# Redesigning a minibinder for a bacterial DNA repair methyltransferase

The target was a bacterial methylated-DNA--protein-cysteine methyltransferase, a protein that repairs alkylated DNA. The site spanned its C-terminal helix and tail, plus neighboring loops. All structures and binding outcomes here came from computation, not experiment.

Target: MYYTYYQSPLGDIALTANDQGLTTLTFIAGKNGTSKEFKDSATSLIPEGYQENPEKFTQVCQQLTEYFTGERKKFDLPLAASGTPFQQKVWRALCEIKQGETKTYAWLAKKISNEKAVRAVGSANGANPIALIVPCHRVIGSNGKLTGYAGGLALKAKLLMHEGALFKP

Starting binder, 72 residues: MSEVKEKFYRAIDEDDKEGLVELVVEFTKEYVNEHPSEELEEQIRENLRENFKNASKDDLYEFAEVVISLAQ

Structure prediction before any mutation:
């Protein structure tokens, strides 16, 4: 199990992988570099016994750079996220949402042929371990669970603006 | 912030969709990604035009409020 950090225009990212592929991508909370919140978040995102190995992430980091510079609209990376069969089905459906588009949780539930599972789909979307590459930020709720507080909401909005997407609170 | 909000709302009120696109692009460059490539800028414009095509004024007001909040 390996990890590294990646500096993005939208904040630092913690990356983990195994020998089969990328396992997590998580934006680090707090201000870059020096805040206690940043250090606590960065440390807590890496399980004990993981080895720092930037070389395992060369392809991931290249594609992230290409995404943030606009050269890449779709990721092509081996992914090894752990999840239930239901979660995996939801995460595969998320990957069908193109850059610049948004969909609702109701749409996602329909996409996996279970229109009544909107709450469960929302839970699976929130459990996505590989942010950005599995584009859970492209799903917005009819309830608009953007609380208006900094952090996750501001980041989601910034990612969608980077993609030229239309979204609501 | 009042001046920025007025520019967004005027563009929406006047159905000036191209003006709204340019406001959002300039806001993105200021608060999201300082130095987008020309290719990224044009892709953002194309996506915004497509997304604004069928958006209601209420949709655009809600969008503008979230966008403006990023400056805070």
């Amino acid at each position: 199990m390996y990890y590294t950090y990646y500096q993005s225009p939208l904040g630092d990212i913690a990356l983990t992988a195994n020998d089969q592929g990328l396992t997590t991508l998580t934006f680090i909370a707090g201000k870059n570099g020096t805040s206690k919140e940043f250090k606590d978040s960065a440390t807590s995102l890496i399980p004990e016994g993981y080895q720092e190995n930037p070389e395992k992430f060369t392809q991931v980091c290249q594609q992230l750079t290409e995404y943030f510079t606009g050269e890449r609209k779709k990721f092509d990376l081996p992914l090894a996220a752990s999840g239930t069969p239901f979660q995996q089905k939801v995460w595969r459906a998320l990957c069908e949402i193109k850059q610049g588009e948004t969909k609702t949780y109701a749409w996602l539930a329909k996409k996996i042929s279970n229109e009544k599972a909107v709450r469960a789909v929302g839970s699976a979307n929130g459990a996505n371990p590989i942010a950005l590459i599995v584009p859970c930020h492209r799903v917005i709720g009819s309830n608009g669970k953007l609380t208006g507080y900094a952090g996750g909401l501001a980041l989601k909005a910034k990612l969608l603006m980077h993609e030229g997407a239309l979204f609501k609170p | 912030m009042s001046e920025v909000k007025e520019k967004f709302y005027r563009a929406i009120d006047e159905d000036d969709k191209e003006g709204l696109v340019e406001l959002v692009v300039e806001f993105t460059k200021e608060y999201v990604n300082e130095h987008p490539s020309e290719e990224l800028e044009e892709q953002i414009r194309e996506n915004l035009r497509e997304n604004f095509k069928n958006a209601s004024k209420d949709d655009l007001y809600e969008f503008a409020e979230v966008v403006i909040s990023l400056a805070q």

Every swap was made in the binder, on the current lead, which was initially the starting sequence.

## 1. V32S, N51K

Val32, in helix 2, rested against target Leu10, Lys158 and Met161. Asn51, in helix 3, hydrogen-bonded to the target backbone at Gly100 and Gly164 and touched Leu166. The design showed a large predicted loss and could not be placed reliably. Serine offers less nonpolar surface, and lysine probably could not reproduce the amide's bonds.

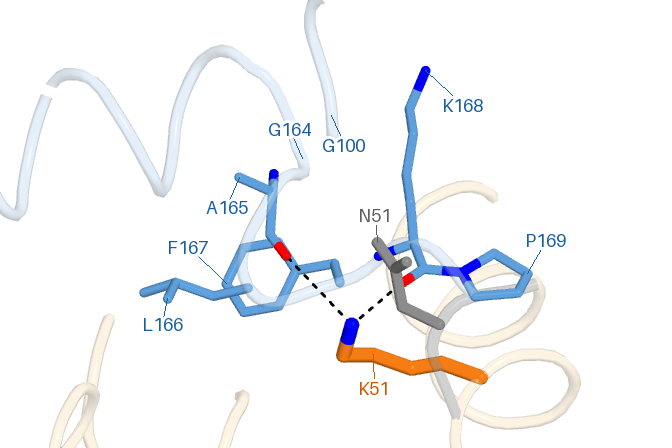
N51K near target Gly100, Gly164 and Leu166, with the old side chain gray, the new one orange and target residues blue. The close-ups each come from a single predicted structure, whose polar contacts are dashed; a bond that most other predictions lack is treated as absent in the text.

## 2. N47D, N51S

Both asparagines bonded to target backbone, Asn47 at Glu163 and Asn51 at Gly100 and Gly164. Predicted affinity decreased sharply, leaving the pose uncertain. Aspartate cannot donate a side-chain hydrogen bond, and serine may have been too short.

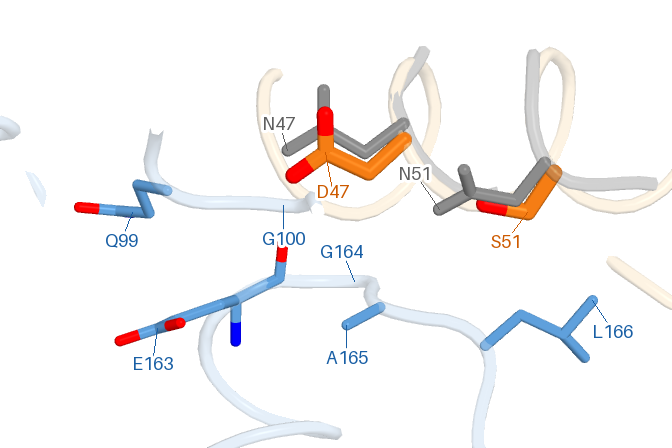
N47D and N51S overlaid on the lead's pose, near target Gly100, Glu163 and Gly164.

## 3. L40F, L48V, D59A, L60V

In helix 3, Leu40 met target Thr69, Gly70 and His162, while Leu48 covered Gly164. In helix 4, Asp59 formed a salt bridge with target Lys168, and Leu60 grazed Leu166. This design ranked far lower, with no dependable pose. Alanine could not keep the salt bridge, though any of the swaps might have contributed.

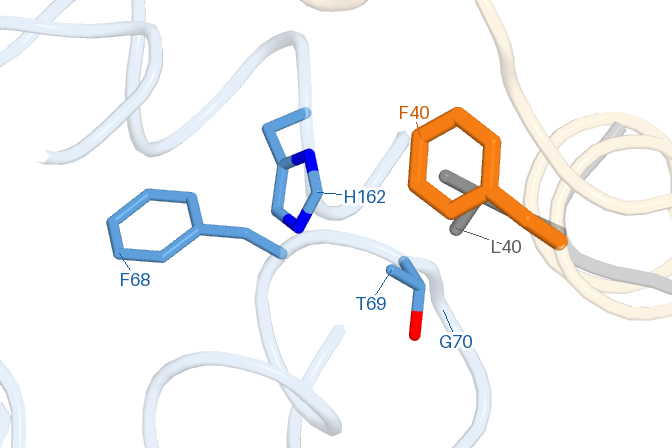
L40F beside target Thr69, Gly70 and His162.

## 4. V24T, L48V, N51S, L70Q

Val24, in helix 2, brushed target Met161, and Leu48 and Asn51 met Gly164. Leu70, in helix 4, lay against target Ala154, Ala157, Lys158 and Met161. The predicted loss was large and the placement unreliable. Glutamine may have suited that mostly nonpolar patch poorly, but L48V and N51S had also appeared in earlier losses.

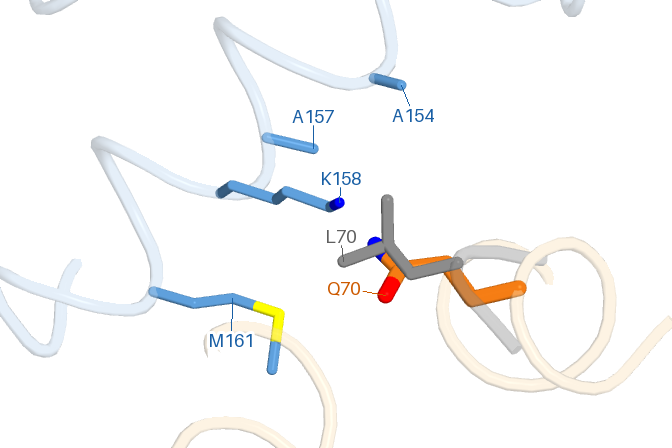
L70Q overlaid on the lead's pose, near target Ala154, Ala157, Lys158 and Met161.

## 5. F63H, V67I

In helix 4, Phe63 touched target Leu166 and Phe167, and Val67 touched Met161. Predicted affinity increased, making this the current lead.

His63 kept the ring contacts and added a hydrogen bond to target Phe167's backbone. Ile67 reached Phe167 as well as Met161. Either addition could have outweighed the contacts lost elsewhere, with target Phe68 and Pro169.

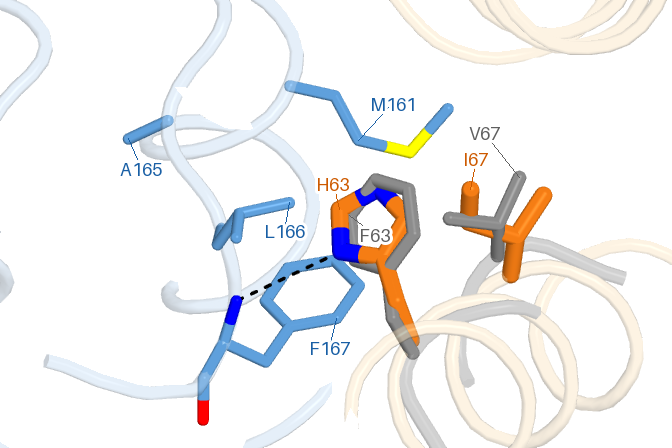
F63H and V67I against target Met161, Leu166 and Phe167.

## 6. N33M, L40N

Asn33, in a binder loop, touched target Pro9, and Leu40 met Thr69, Gly70 and His162. The pair ranked far below the lead. Met33 spread onto target Leu10, Phe68 and His162, while Asn40 lost His162. Broader contact at position 33 evidently did not ensure a gain.

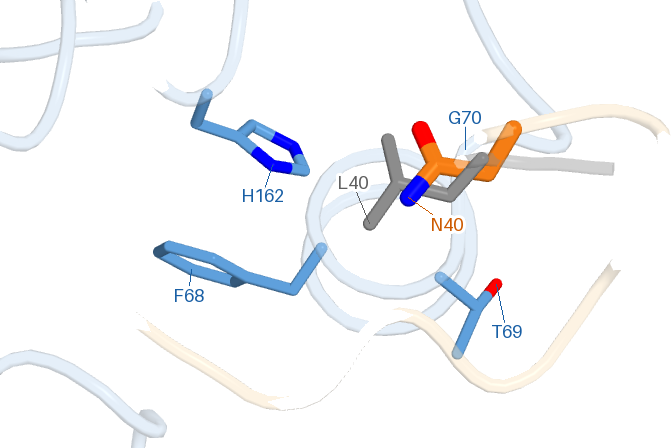
L40N near target Thr69, Gly70 and His162.

## 7. L40Q, Q43S

Leu40 sat against the target's Thr69–Gly70 loop and His162, and Gln43, a turn further along, touched Lys73. The result was a predicted loss. Gln40 hydrogen-bonded to target His162 and Ser43 to Lys73, but binder His63 lost its backbone bond. The new bonds may not have repaid the cost of removing water from polar groups.

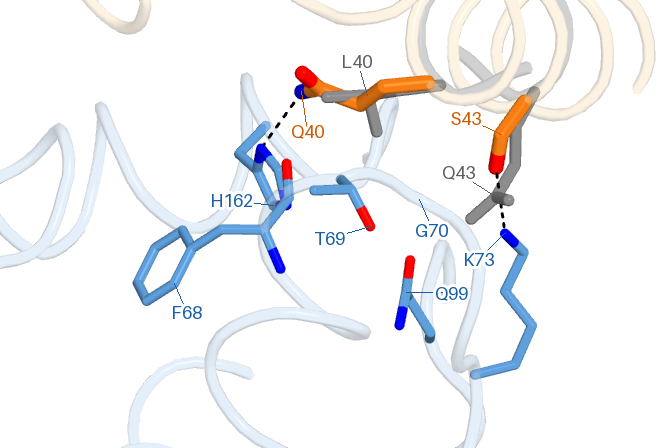
L40Q and Q43S near target Gly70, Lys73 and His162.

## 8. E26A, L40N

Glu26, in helix 2, had no lasting target contact, whereas Leu40 met the loop and His162. Predicted affinity decreased steeply. Ala26 also stayed clear of the target, and Asn40 kept only Thr69 and Gly70. The recurring L40N was the likelier cause.

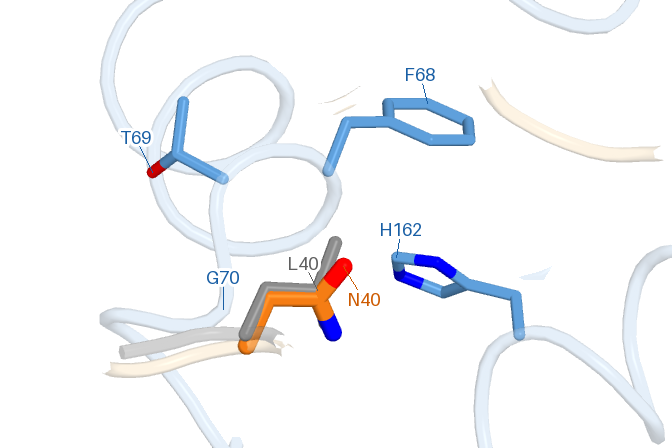
L40N beside target Phe68, Thr69, Gly70 and His162.

## 9. E34P, L40N

Glu34, in a binder loop, made no regular target contact, and Leu40 again started against Thr69, Gly70 and His162. A large predicted loss followed. Pro34 added no contact, while Asn40 formed a backbone-to-backbone bond with target Thr69. In every L40N design, binder Ile67 also left target Phe167. A polar amide probably suited position 40 poorly.

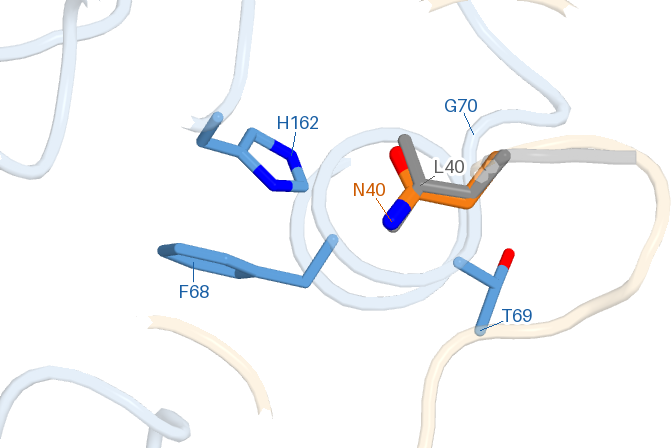
L40N at the target's Phe68–Gly70 loop and His162.

## 10. L40I, Q43N, F52Y, V66E

Leu40 met the target loop and His162, and Gln43 met Lys73. Phe52, in helix 3, touched target Leu166, and Val66, in helix 4, touched Leu146 and Phe167. The design ranked much lower.

Ile40 added target Phe68, Asn43 traded Lys73 for a bond to Gly70's backbone, and Tyr52 retained Leu166. Glu66 lay against target Phe167 and Pro169, where a charge may have been costly, though no swap was tested alone.

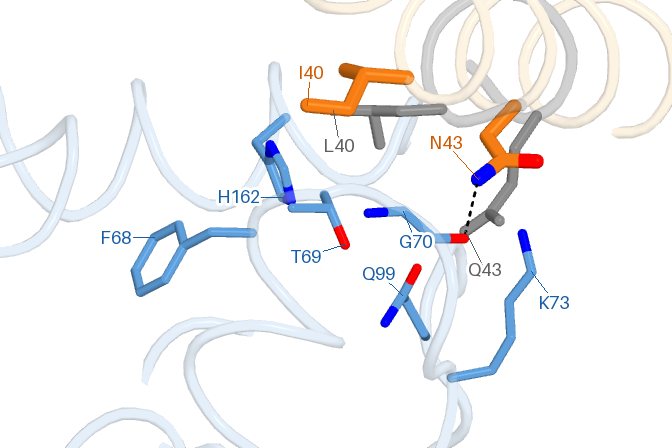
L40I and Q43N near target Phe68, Gly70 and Lys73.

## 11. Y31F, L40A

Tyr31, in helix 2, only skimmed target Lys158, while Leu40 contacted Thr69, Gly70 and His162. This pair gave a predicted gain and became the current lead, retaining F63H and V67I.

Phe31 settled against target Lys158 and Met161, perhaps more easily without the hydroxyl. Ala40 touched only Gly70. The lead thus did without the His162 and Ile67–Phe167 contacts, so their absence alone could not explain the L40N results. Alanine may have fitted by being small, nonpolar and helix-friendly, or Phe31 may have supplied the gain.

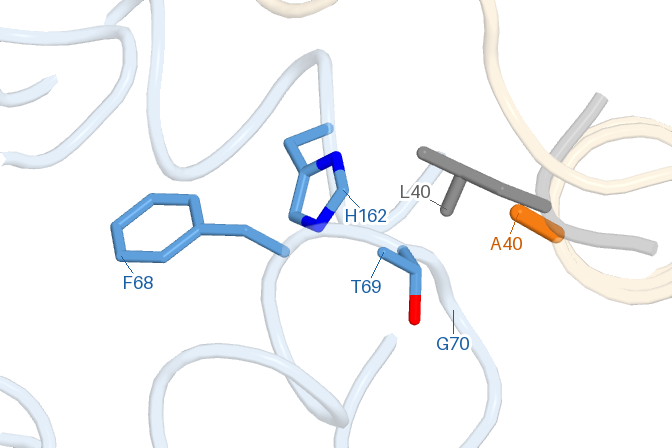
L40A near target Thr69, Gly70 and His162.

## 12. A40P, I44M, L48V, F52K

Along helix 3, Ala40 touched target Gly70, Ile44 grazed Met161, His162 and Gly164, Leu48 covered Gly164, and Phe52 met Leu166. Predicted affinity decreased greatly, and no trustworthy pose emerged. Proline could have distorted the helix, and lysine put a charge where a ring had met leucine.

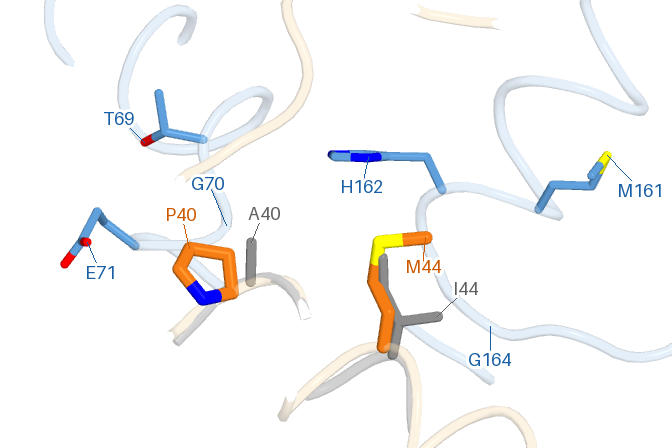
A40P and I44M overlaid on the lead's pose, near target Gly70, Met161 and His162.

## 13. F31I, H63F

Phe31 lay against target Lys158 and Met161. His63 touched Leu166 and Phe167 and bonded to the latter's backbone. The design ranked lower. Both replacements kept those neighbors, but Phe63 could not form the hydrogen bond, and binder Val32 lost target His162. This agreed with design 5 in suggesting a role for histidine, without isolating it.

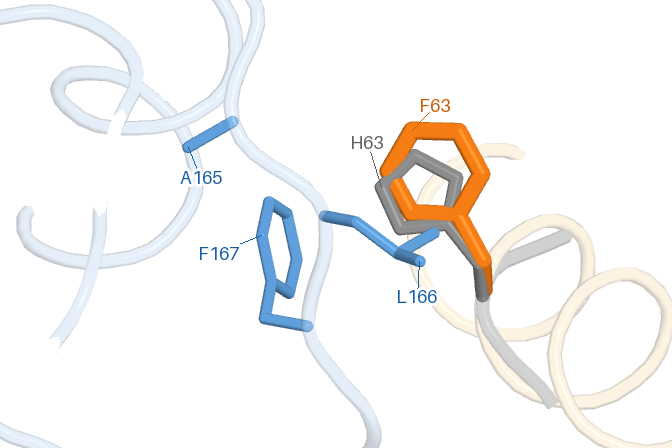
H63F against target Ala165, Leu166 and Phe167.

## 14. F27M, N47D, F52Q, L70F

Phe27, in helix 2, brushed target Met161. Asn47 bonded to target Glu163's backbone, Phe52 met Leu166, and Leu70 met Ala154 and Lys158. There was a large predicted loss, with the binder's position unresolved. Aspartate again removed a hydrogen-bond donor, glutamine replaced a nonpolar ring, and Phe70 may have crowded the target helix.

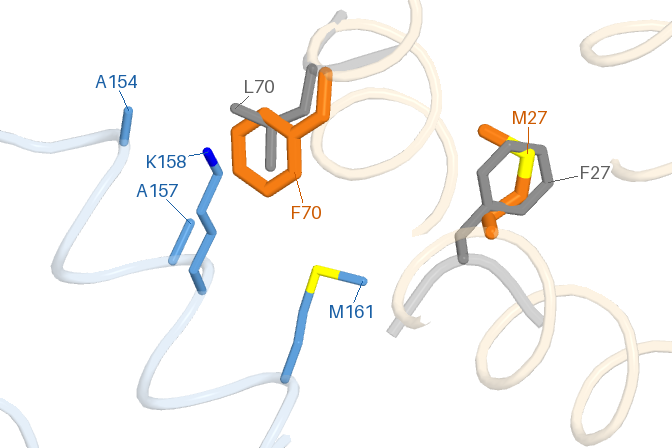
L70F and F27M overlaid on the lead's pose, near target Ala154, Lys158 and Met161.

## 15. M1S, E34P, I44L, E50R

Met1 at the terminus, Glu34 in the loop and Glu50 in helix 3 lacked stable target contacts. Ile44 lightly touched target Met161, His162 and Gly164. The design ranked higher, and all four swaps were kept.

Leu44 additionally grazed target Glu163, Arg50 brushed Gly100, and Ser1 and Pro34 stayed clear. Binder Asn33 gained contact with target Thr69, while Asn51 lost Leu166. These small shifts did not clearly explain the gain. E34P's presence here further implicated L40N in design 9.

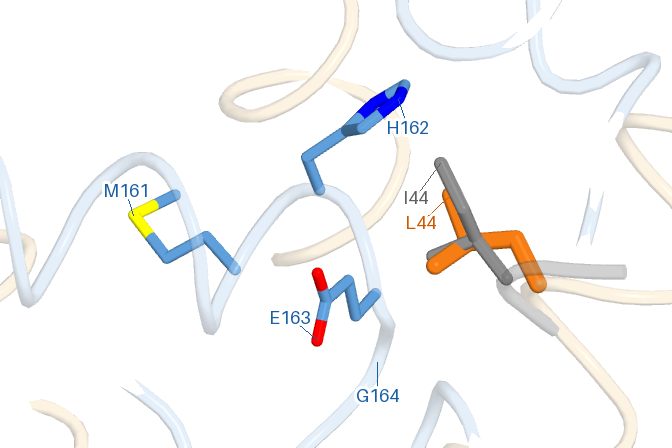
I44L near target Met161, His162, Glu163 and Gly164.

## What the predictions favored

Design 15 was the best overall and ranked far above the start, with a confidently modelled interface. It carried M1S, Y31F, E34P, L40A, I44L, E50R, F63H and V67I.

Final binder: SSEVKEKFYRAIDEDDKEGLVELVVEFTKEFVNPHPSEEAEEQLRENLRRNFKNASKDDLYEHAEVIISLAQ

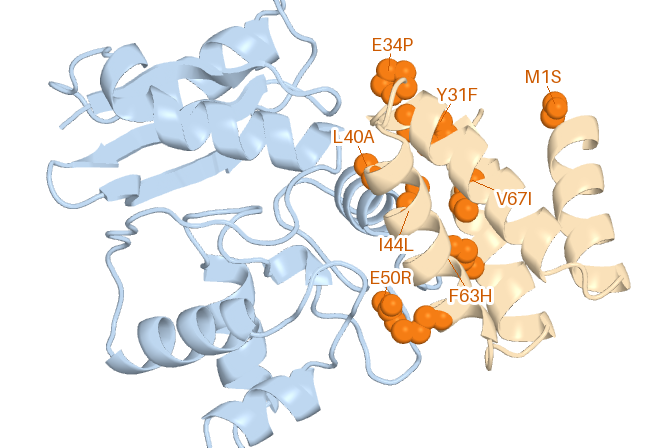
The final complex, with the target pale blue, the binder pale orange and side chains changed from the start as orange spheres.

The predictions favored nonpolar side chains against the target's C-terminal helix, supplied by binder Phe31, Val32, Ile67 and Leu70. Binder Leu48, Phe52 and Val66 extended that cover along the target's tail, from Gly164 to Pro169.

Exposed target backbone appeared to want hydrogen-bond partners: binder Asn47 for Glu163, Asn51 for Gly100 and Gly164, and His63 for Phe167. The acidic binder residues Asp59 and Glu62 paired with target Lys168. Beside target Gly70, alanine sufficed at binder position 40.

The predictions most consistently disfavored asparagine at position 40. Replacing Asn47 or Asn51, shortening Leu48, or putting polar or charged side chains at 52, 66 or 70 also accompanied large predicted losses, though always alongside other swaps.